Side-chain chemistry at the interface of a minibinder and toxin Doc

The site on the bacterial toxin Doc mixes hydrophobic helix surfaces with charged side chains and exposed loop backbone. A binder must cover the nonpolar patches while replacing the hydrogen bonds that nearby polar groups would otherwise make with water.

Target: MGDIDFLSTGDVLFAHRDQIERYGGDPGVRDIELLESAIAQPEATFNGQLLHAFPFEMAAAYLYHLVQNHPFVDGNKRTGAVAGLLFLDLNGIAINAPAGSLYDMTIAVANGHMRKPKVAEFFRAHAVAT

Starting 63-residue binder: MRSFRLRDRAIVHIDDDGDSWIEANGVRYPIASIPRADRDAKLPPDAGLMRDVEAAREHVRSR

This is the structural model for those sequences.
């Protein structure tokens, strides 16, 4: 309960490979440094303080930075969405959102039309405790 | 061969021919040398996302 379940690089790589296997695309990692940077964002600190509030800002950081950093050849949107939702799920939070709205949010992030605070608001608005 | 640790337990390997991959979860993940291109045009439906999250959760629980 006191510890936050963050995603490892291996967790994100698993999710990405699973998305490629299910829905197609090139399985390659395009930029390792951008991958590590995205995965590190949710646990980033400054002066010993977390920069992102648990849980929704952290979940938004996974989605946003994986999508925006584009670390994979393909599957960046899919992996970003899965990673954000997986983080919430591991920490006891499910999302119950209207049909198509997770898709629309992720596309909006990819197109530069939706920023990290809005992603966090979306997750908070549709969260259900598990 | 050269190897670099990433965060957690993932490792980048670069062989003498310059080929590289990431080792994690007991498998190799390819590293591409392709310039950035946005070819990811498709998202699964929301219901598919939930099933996919369940599969990823099972992976995390088994590590």
């Amino acid at each position: 309960m006191g510890d936050i379940d963050f995603l490892s690089t291996g967790d994100v790589l698993f999710a990405h490979r699973d998305q490629i296997e299910r829905y197609g695309g090139d399985p390659g990692v395009r930029d390792i440094e951008l991958l590590e940077s995205a995965i590190a964002q949710p646990e980033a600190t400054f002066n010993g303080q977390l920069l992102h509030a648990f849980p929704f800002e952290m979940a938004a950081a996974y989605l946003y930075h994986l999508v925006q950093n584009h670390p994979f050849v393909d599957g960046n949107k899919r992996t970003g969405a899965v990673a954000g939702l997986l983080f919430l799920d591991l920490n006891g939070i499910a999302i119950n959102a209207p049909a198509g709205s997770l898709y629309d949010m992720t596309i909006a992030v990819a197109n530069g039309h939706m920023r990290k605070p809005k992603v966090a608001e979306f997750f908070r608005a549709h969260a259900v405790a598990t | 061969m050269r190897s670099f640790r990433l965060r957690d337990r993932a490792i980048v390997h670069i062989d003498d021919d310059g080929d590289s991959w990431i080792e994690a979860n007991g498998v190799r993940y390819p590293i591409a040398s392709i310039p950035r291109a946005d070819r990811d045009a498709k998202l699964p439906p929301d219901a598919g996302l939930m099933r996919d999250v369940e599969a990823a959760r099972e992976h995390v629980r088994s590590r």

Every structure and binding effect described here is predicted by computation rather than measured. Each candidate is built on the running best, initially the starting binder, and only improvements are carried forward. Target residues are marked as Doc's; all others are the binder's.

1. The predicted effect on affinity of Asp40 to Glu, Leu43 to Glu and Leu49 to Asp is negligible. Position 40 gives up its hydrogen bonds to Doc's Gly75, Asn76 and Lys77 and its salt bridge to Doc's Arg78, while positions 43 and 49 shed hydrophobic contacts. Glu43 takes over the bonds to Doc's Gly75 and Asn76, which may compensate.

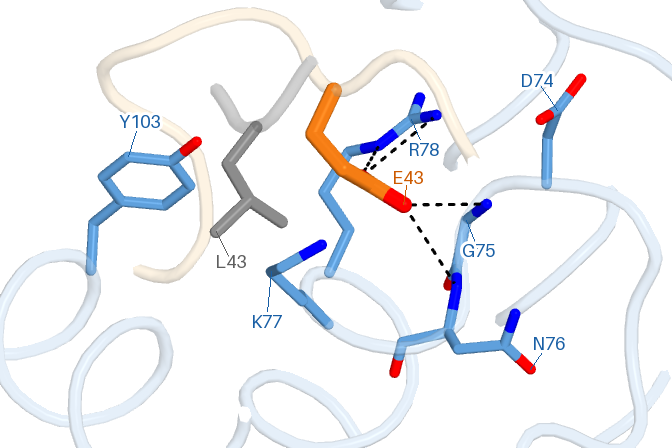
Leu43 to Glu near Doc's Gly75 and Lys77, with the old binder laid onto the new pose (old side chain gray, new orange, target blue). These views use one predicted model apiece and draw its polar contacts as dashes; the discussion ignores those that don't recur across predictions.

2. With Leu49 to Pro, the binder's predicted hold loosens. The helical leucine rests against Doc's Leu85 and Leu102, whereas the variant cannot be placed reliably. Since candidate 1 tolerates aspartate here, distortion of the helix by proline seems a likelier cause than lost packing alone.

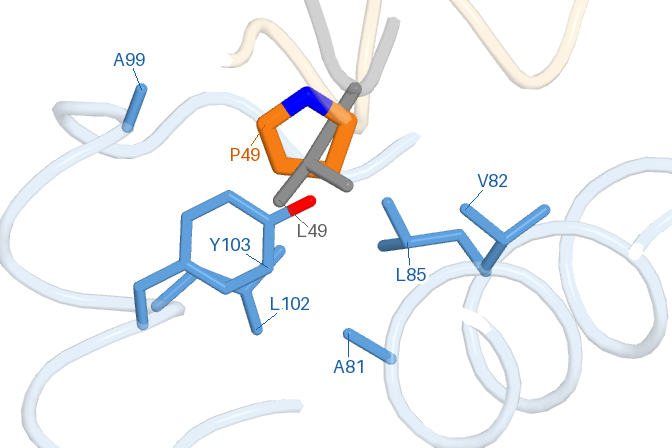
Leu49 to Pro near Doc's Leu85 and Leu102.

3. Given Asp38 to Leu, Arg39 to Leu and Asp52 to Met, the model expects diminished binding. Residues 38 and 39 originally only graze the target, but Asp52 hydrogen-bonds to Doc's Gln19 and Tyr23 and pairs with Doc's Arg22. Methionine cannot replace that chemistry, although three substitutions and an uncertain pose leave the cause open.

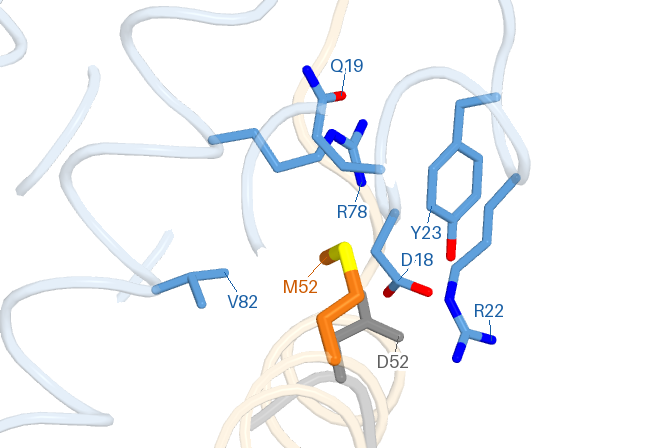
Asp52 to Met near Doc's Gln19, Arg22 and Tyr23.

4. Should Val27 to Asp, Asp52 to Leu and Ala56 to Val be made, predicted recognition continues essentially unaltered. Asp27 gains a salt bridge to Doc's Arg17, and Val56 additionally reaches Doc's Ala15 and Asp18. Leu52 trades polar bonds for packing that includes Doc's Val82, so gains and losses may cancel.

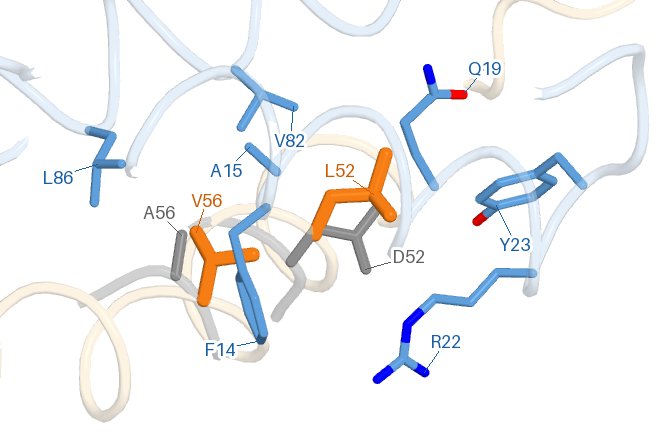
Asp52 to Leu and Ala56 to Val near Doc's Phe14, Tyr23 and Val82.

5. In terms of predicted binding, Ala32 to Pro is a step backward from the running best. Ala32 shares a backbone hydrogen bond with Doc's Val29. Proline has no amide hydrogen to donate, which may explain why no dependable complex emerges.

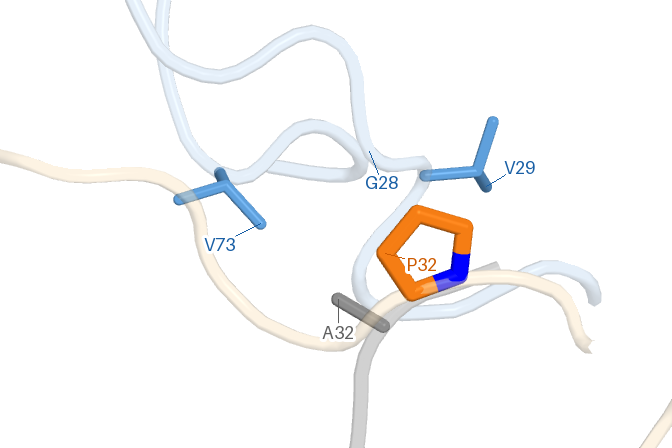
Ala32 to Pro, laid onto the earlier pose, near Doc's Val29.

6. Swap in Val27 to Asp alone and the design ends up a stronger predicted binder, becoming the running best. Valine has no stable partner from this strand position, whereas the carboxylate pairs with Doc's Arg17. That salt bridge apparently outweighs Asn25's lost hydrogen bond to Doc's Gly10, and the result suggests that the other substitutions in candidate 4 together carry a cost.

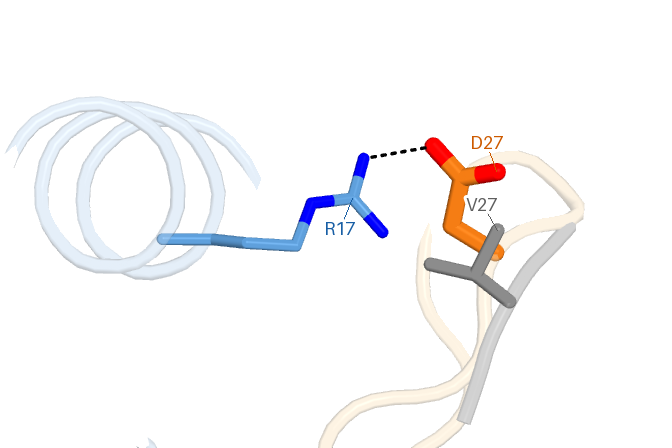
Val27 to Asp near Doc's Arg17.

7. The computed effect on affinity of Leu6 to Ala with Tyr29 to Gly is severely detrimental. Leu6 lies against Doc's Ile32 and Glu36, and Tyr29 covers Doc's Leu13, Phe14 and Arg17. The variant has no trustworthy pose; truncation presumably strips packing from both strands, and glycine may also destabilize the sheet.

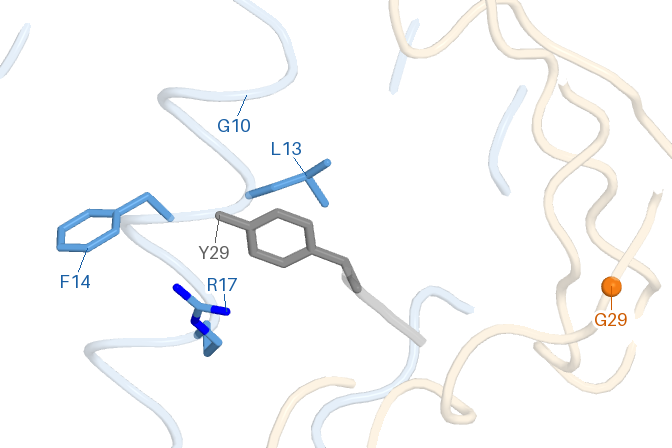
Tyr29 to Gly, laid onto the earlier pose, near Doc's Leu13, Phe14 and Arg17.

8. With Ile31 to Val and Ala41 to Asp, the modelled hold is about unchanged. Valine preserves the hydrophobic contact with Doc's Ile32. Position 41, previously without a partner, only brushes Doc's Lys77, so its new charge seems to add little.

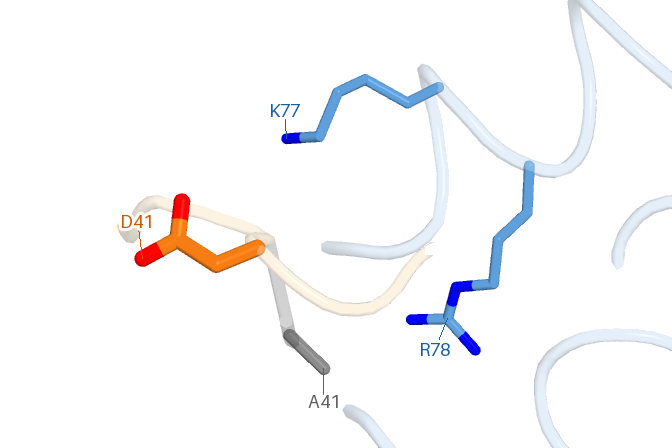
Ala41 to Asp near Doc's Lys77 and Arg78.

9. Given Ala24 to His and Pro44 to Ser, the model expects greatly diminished binding and finds no convincing placement. Pro44 nestles against Doc's Tyr23, Arg78 and Tyr103, while Ala24 lies at the edge of Doc's Gly10 and Leu13. Serine may sacrifice packing and loop rigidity, histidine may crowd the interface, or both.

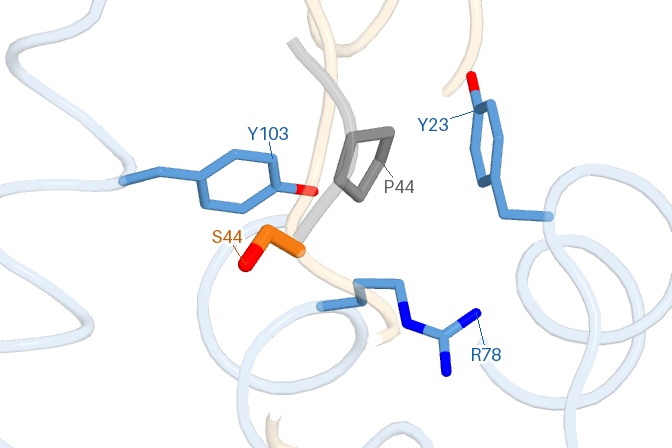
Pro44 to Ser, laid onto the earlier pose, near Doc's Tyr23, Arg78 and Tyr103.

10. Should Asp52 to Ala be made, recognition is predicted to deteriorate. Alanine touches Doc's Val82 but forfeits the hydrogen bonds to Doc's Gln19 and Tyr23 and the salt bridge to Doc's Arg22. This isolated substitution suggests that the polar network is worth having despite the like charge of Doc's nearby Asp18.

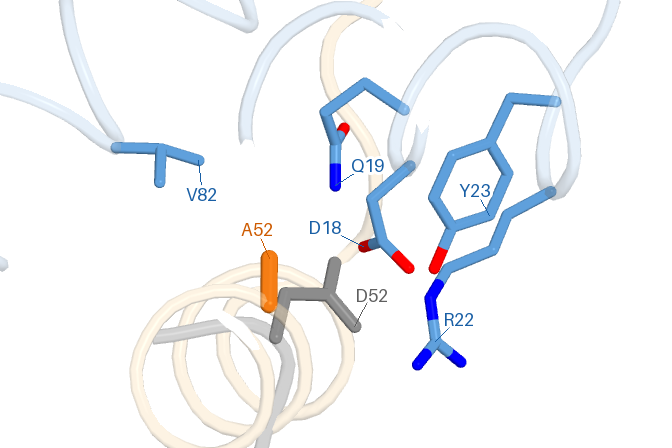
Asp52 to Ala near Doc's Gln19, Arg22 and Tyr23.

11. In terms of computed binding, combining Asp8 to Asn, Ala41 to Tyr and Arg57 to Met is a step backward. Position 8 loses its hydrogen bonds to Doc's Thr9, and Tyr41 scarcely meets Doc's Lys77. Met57 gains packing against Doc's Leu86 and Leu90 but lacks arginine's salt bridge to Doc's Asp89. Either polar loss could be responsible.

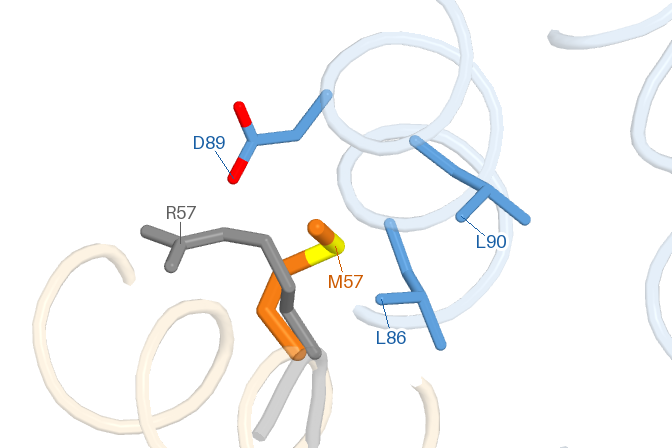
Arg57 to Met near Doc's Leu86, Asp89 and Leu90.

12. Swap in Tyr29 to Thr, Asp38 to Met and Arg51 to Lys and the design ends up a much weaker predicted binder, with no reliable pose. In the running best, Asp38 hydrogen-bonds to Doc's His70 and Asn76, which methionine is unlikely to do. Lysine retains the positive charge near Doc's Arg22. As in candidate 7, removing the aromatic ring at position 29 is a plausible but unisolated cause.

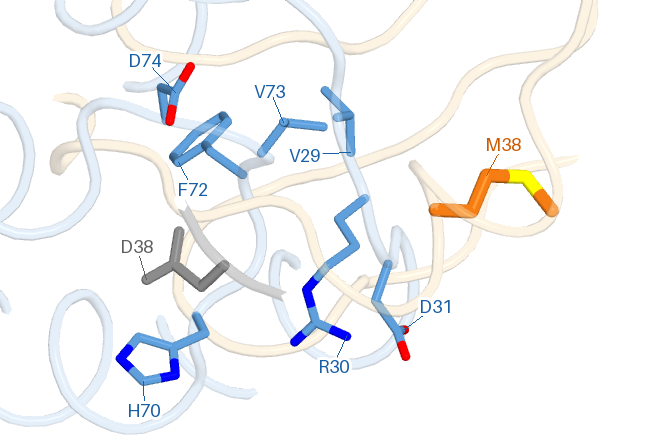
Asp38 to Met, laid onto the earlier pose, near Doc's His70 and Asp74.

13. The predicted effect on affinity of Arg7 to Ser with Arg9 to Asp is strongly beneficial, and both enter the running best. Position 7 leaves Doc's Glu36 and Ala40 to hydrogen-bond with Doc's Thr9. Where Arg9 has no steady partner, Asp9 bonds to Doc's Ser8 and the backbone of Doc's Thr9 and Gly10, as Asp8 relinquishes contacts there. A carboxylate probably suits the exposed amides at the start of this target helix, though neither substitution is tested alone.

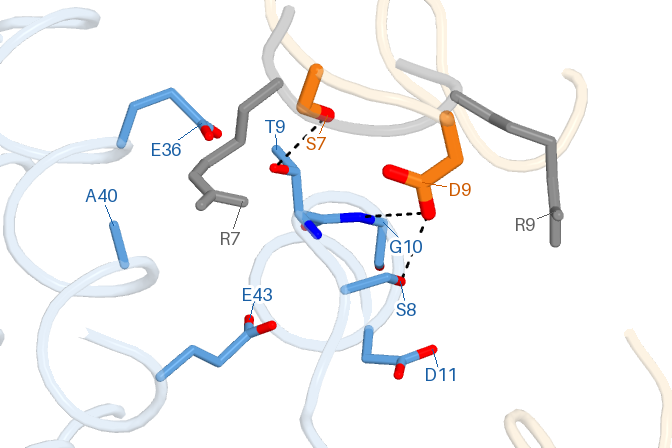
Arg7 to Ser and Arg9 to Asp near Doc's Ser8, Thr9 and Gly10.

14. With Ile22 to Ala and Asp38 to Gln, the predicted hold loosens sharply. Ile22 sits among Doc's Leu13, Val29 and Ile32, a patch that alanine hardly reaches. Gln38 removes a like charge near Doc's Asp74 but finds no lasting contact. A hydrophobic gap at position 22 is the likelier explanation.

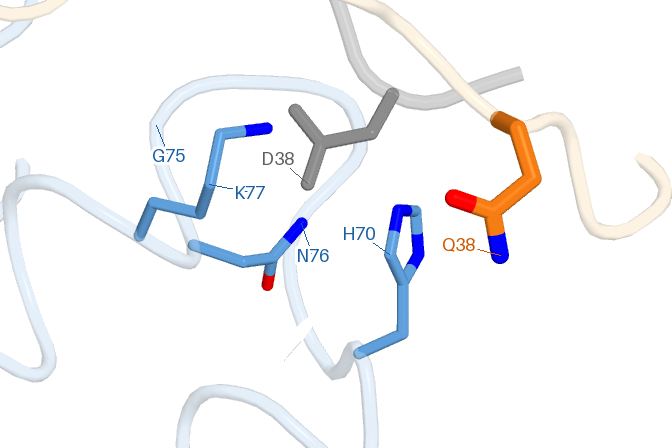
Asp38 to Gln near Doc's His70 and Asn76.

15. Given Ile34 to Asp, Asp38 to Ala and Ala41 to Ser, the model expects improved binding, and all three are carried forward. Previously unengaged, position 41 now hydrogen-bonds to Doc's Asp74 and position 34 grazes Doc's Arg30. Ala38 removes a negative charge near Doc's Asp74. Pro35 and Arg39 gain backbone hydrogen bonds to Doc's Arg30 and Val73, respectively, while Asp40 releases Doc's Gly75 and Asn76. The benefit may therefore belong to the rearranged loop as a whole.

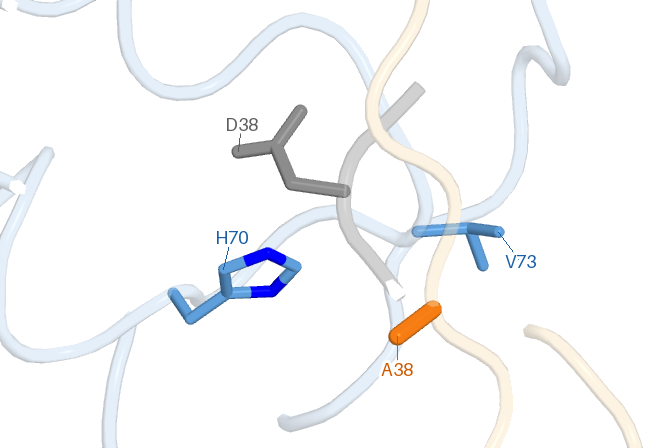
Asp38 to Ala near Doc's His70 and Val73, with the old binder laid onto the new pose.

16. Should Pro30 to Leu be made, predicted recognition deteriorates greatly. The backbone hydrogen bond with Doc's Val29 survives, but packing against Doc's Pro27 disappears, as does Pro44's contact with Doc's Tyr103. These modest changes do not fully explain so large a loss.

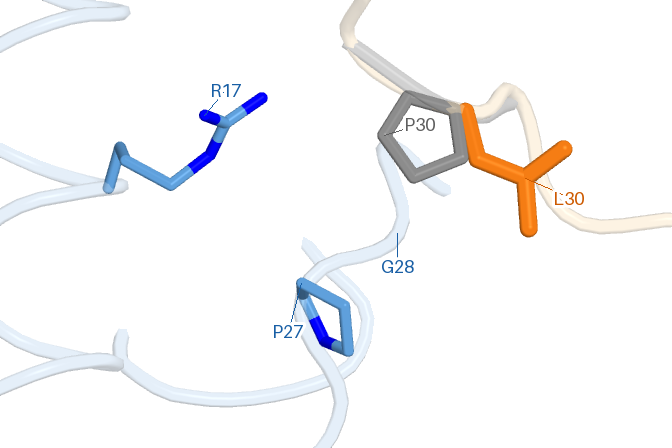
Pro30 to Leu near Doc's Pro27 and Gly28.

The best design overall is candidate 15, which has a confidently modelled interface and is predicted to bind far better than the start. It carries Arg7 to Ser, Arg9 to Asp, Val27 to Asp, Ile34 to Asp, Asp38 to Ala and Ala41 to Ser.

Final binder: MRSFRLSDDAIVHIDDDGDSWIEANGDRYPIASDPRAARDSKLPPDAGLMRDVEAAREHVRSR

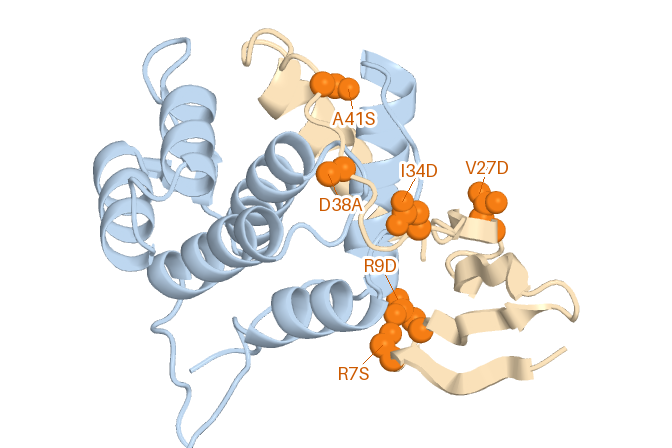
The final complex, with Doc pale blue, the binder pale orange and side chains that differ from the start as orange spheres.

The predictions favor hydrophobic packing bordered by well-matched polar groups. On the sheet, this means bulky Leu6, Ile22 and Tyr29 over Doc's Leu13, Val29 and Ile32; on the helix, nonpolar residues such as Val53 face Doc's Val82, Leu85 and Leu86. Single substitutions support carboxylates at positions 27 and 52, opposite Doc's Arg17 and Arg22, along with proline at 30 and a free backbone amide at 32. Combined substitutions support, less directly, Ser7 and Asp9 beside Doc's Thr9, small uncharged residues at 38 and 41 near Doc's Asp74, Pro44 against Doc's Tyr23, and Arg57 opposite Doc's Asp89. The predictions disfavor shrinking the large sheet residues, introducing proline at 32 or 49, and exchanging a salt bridge for nonpolar contact alone.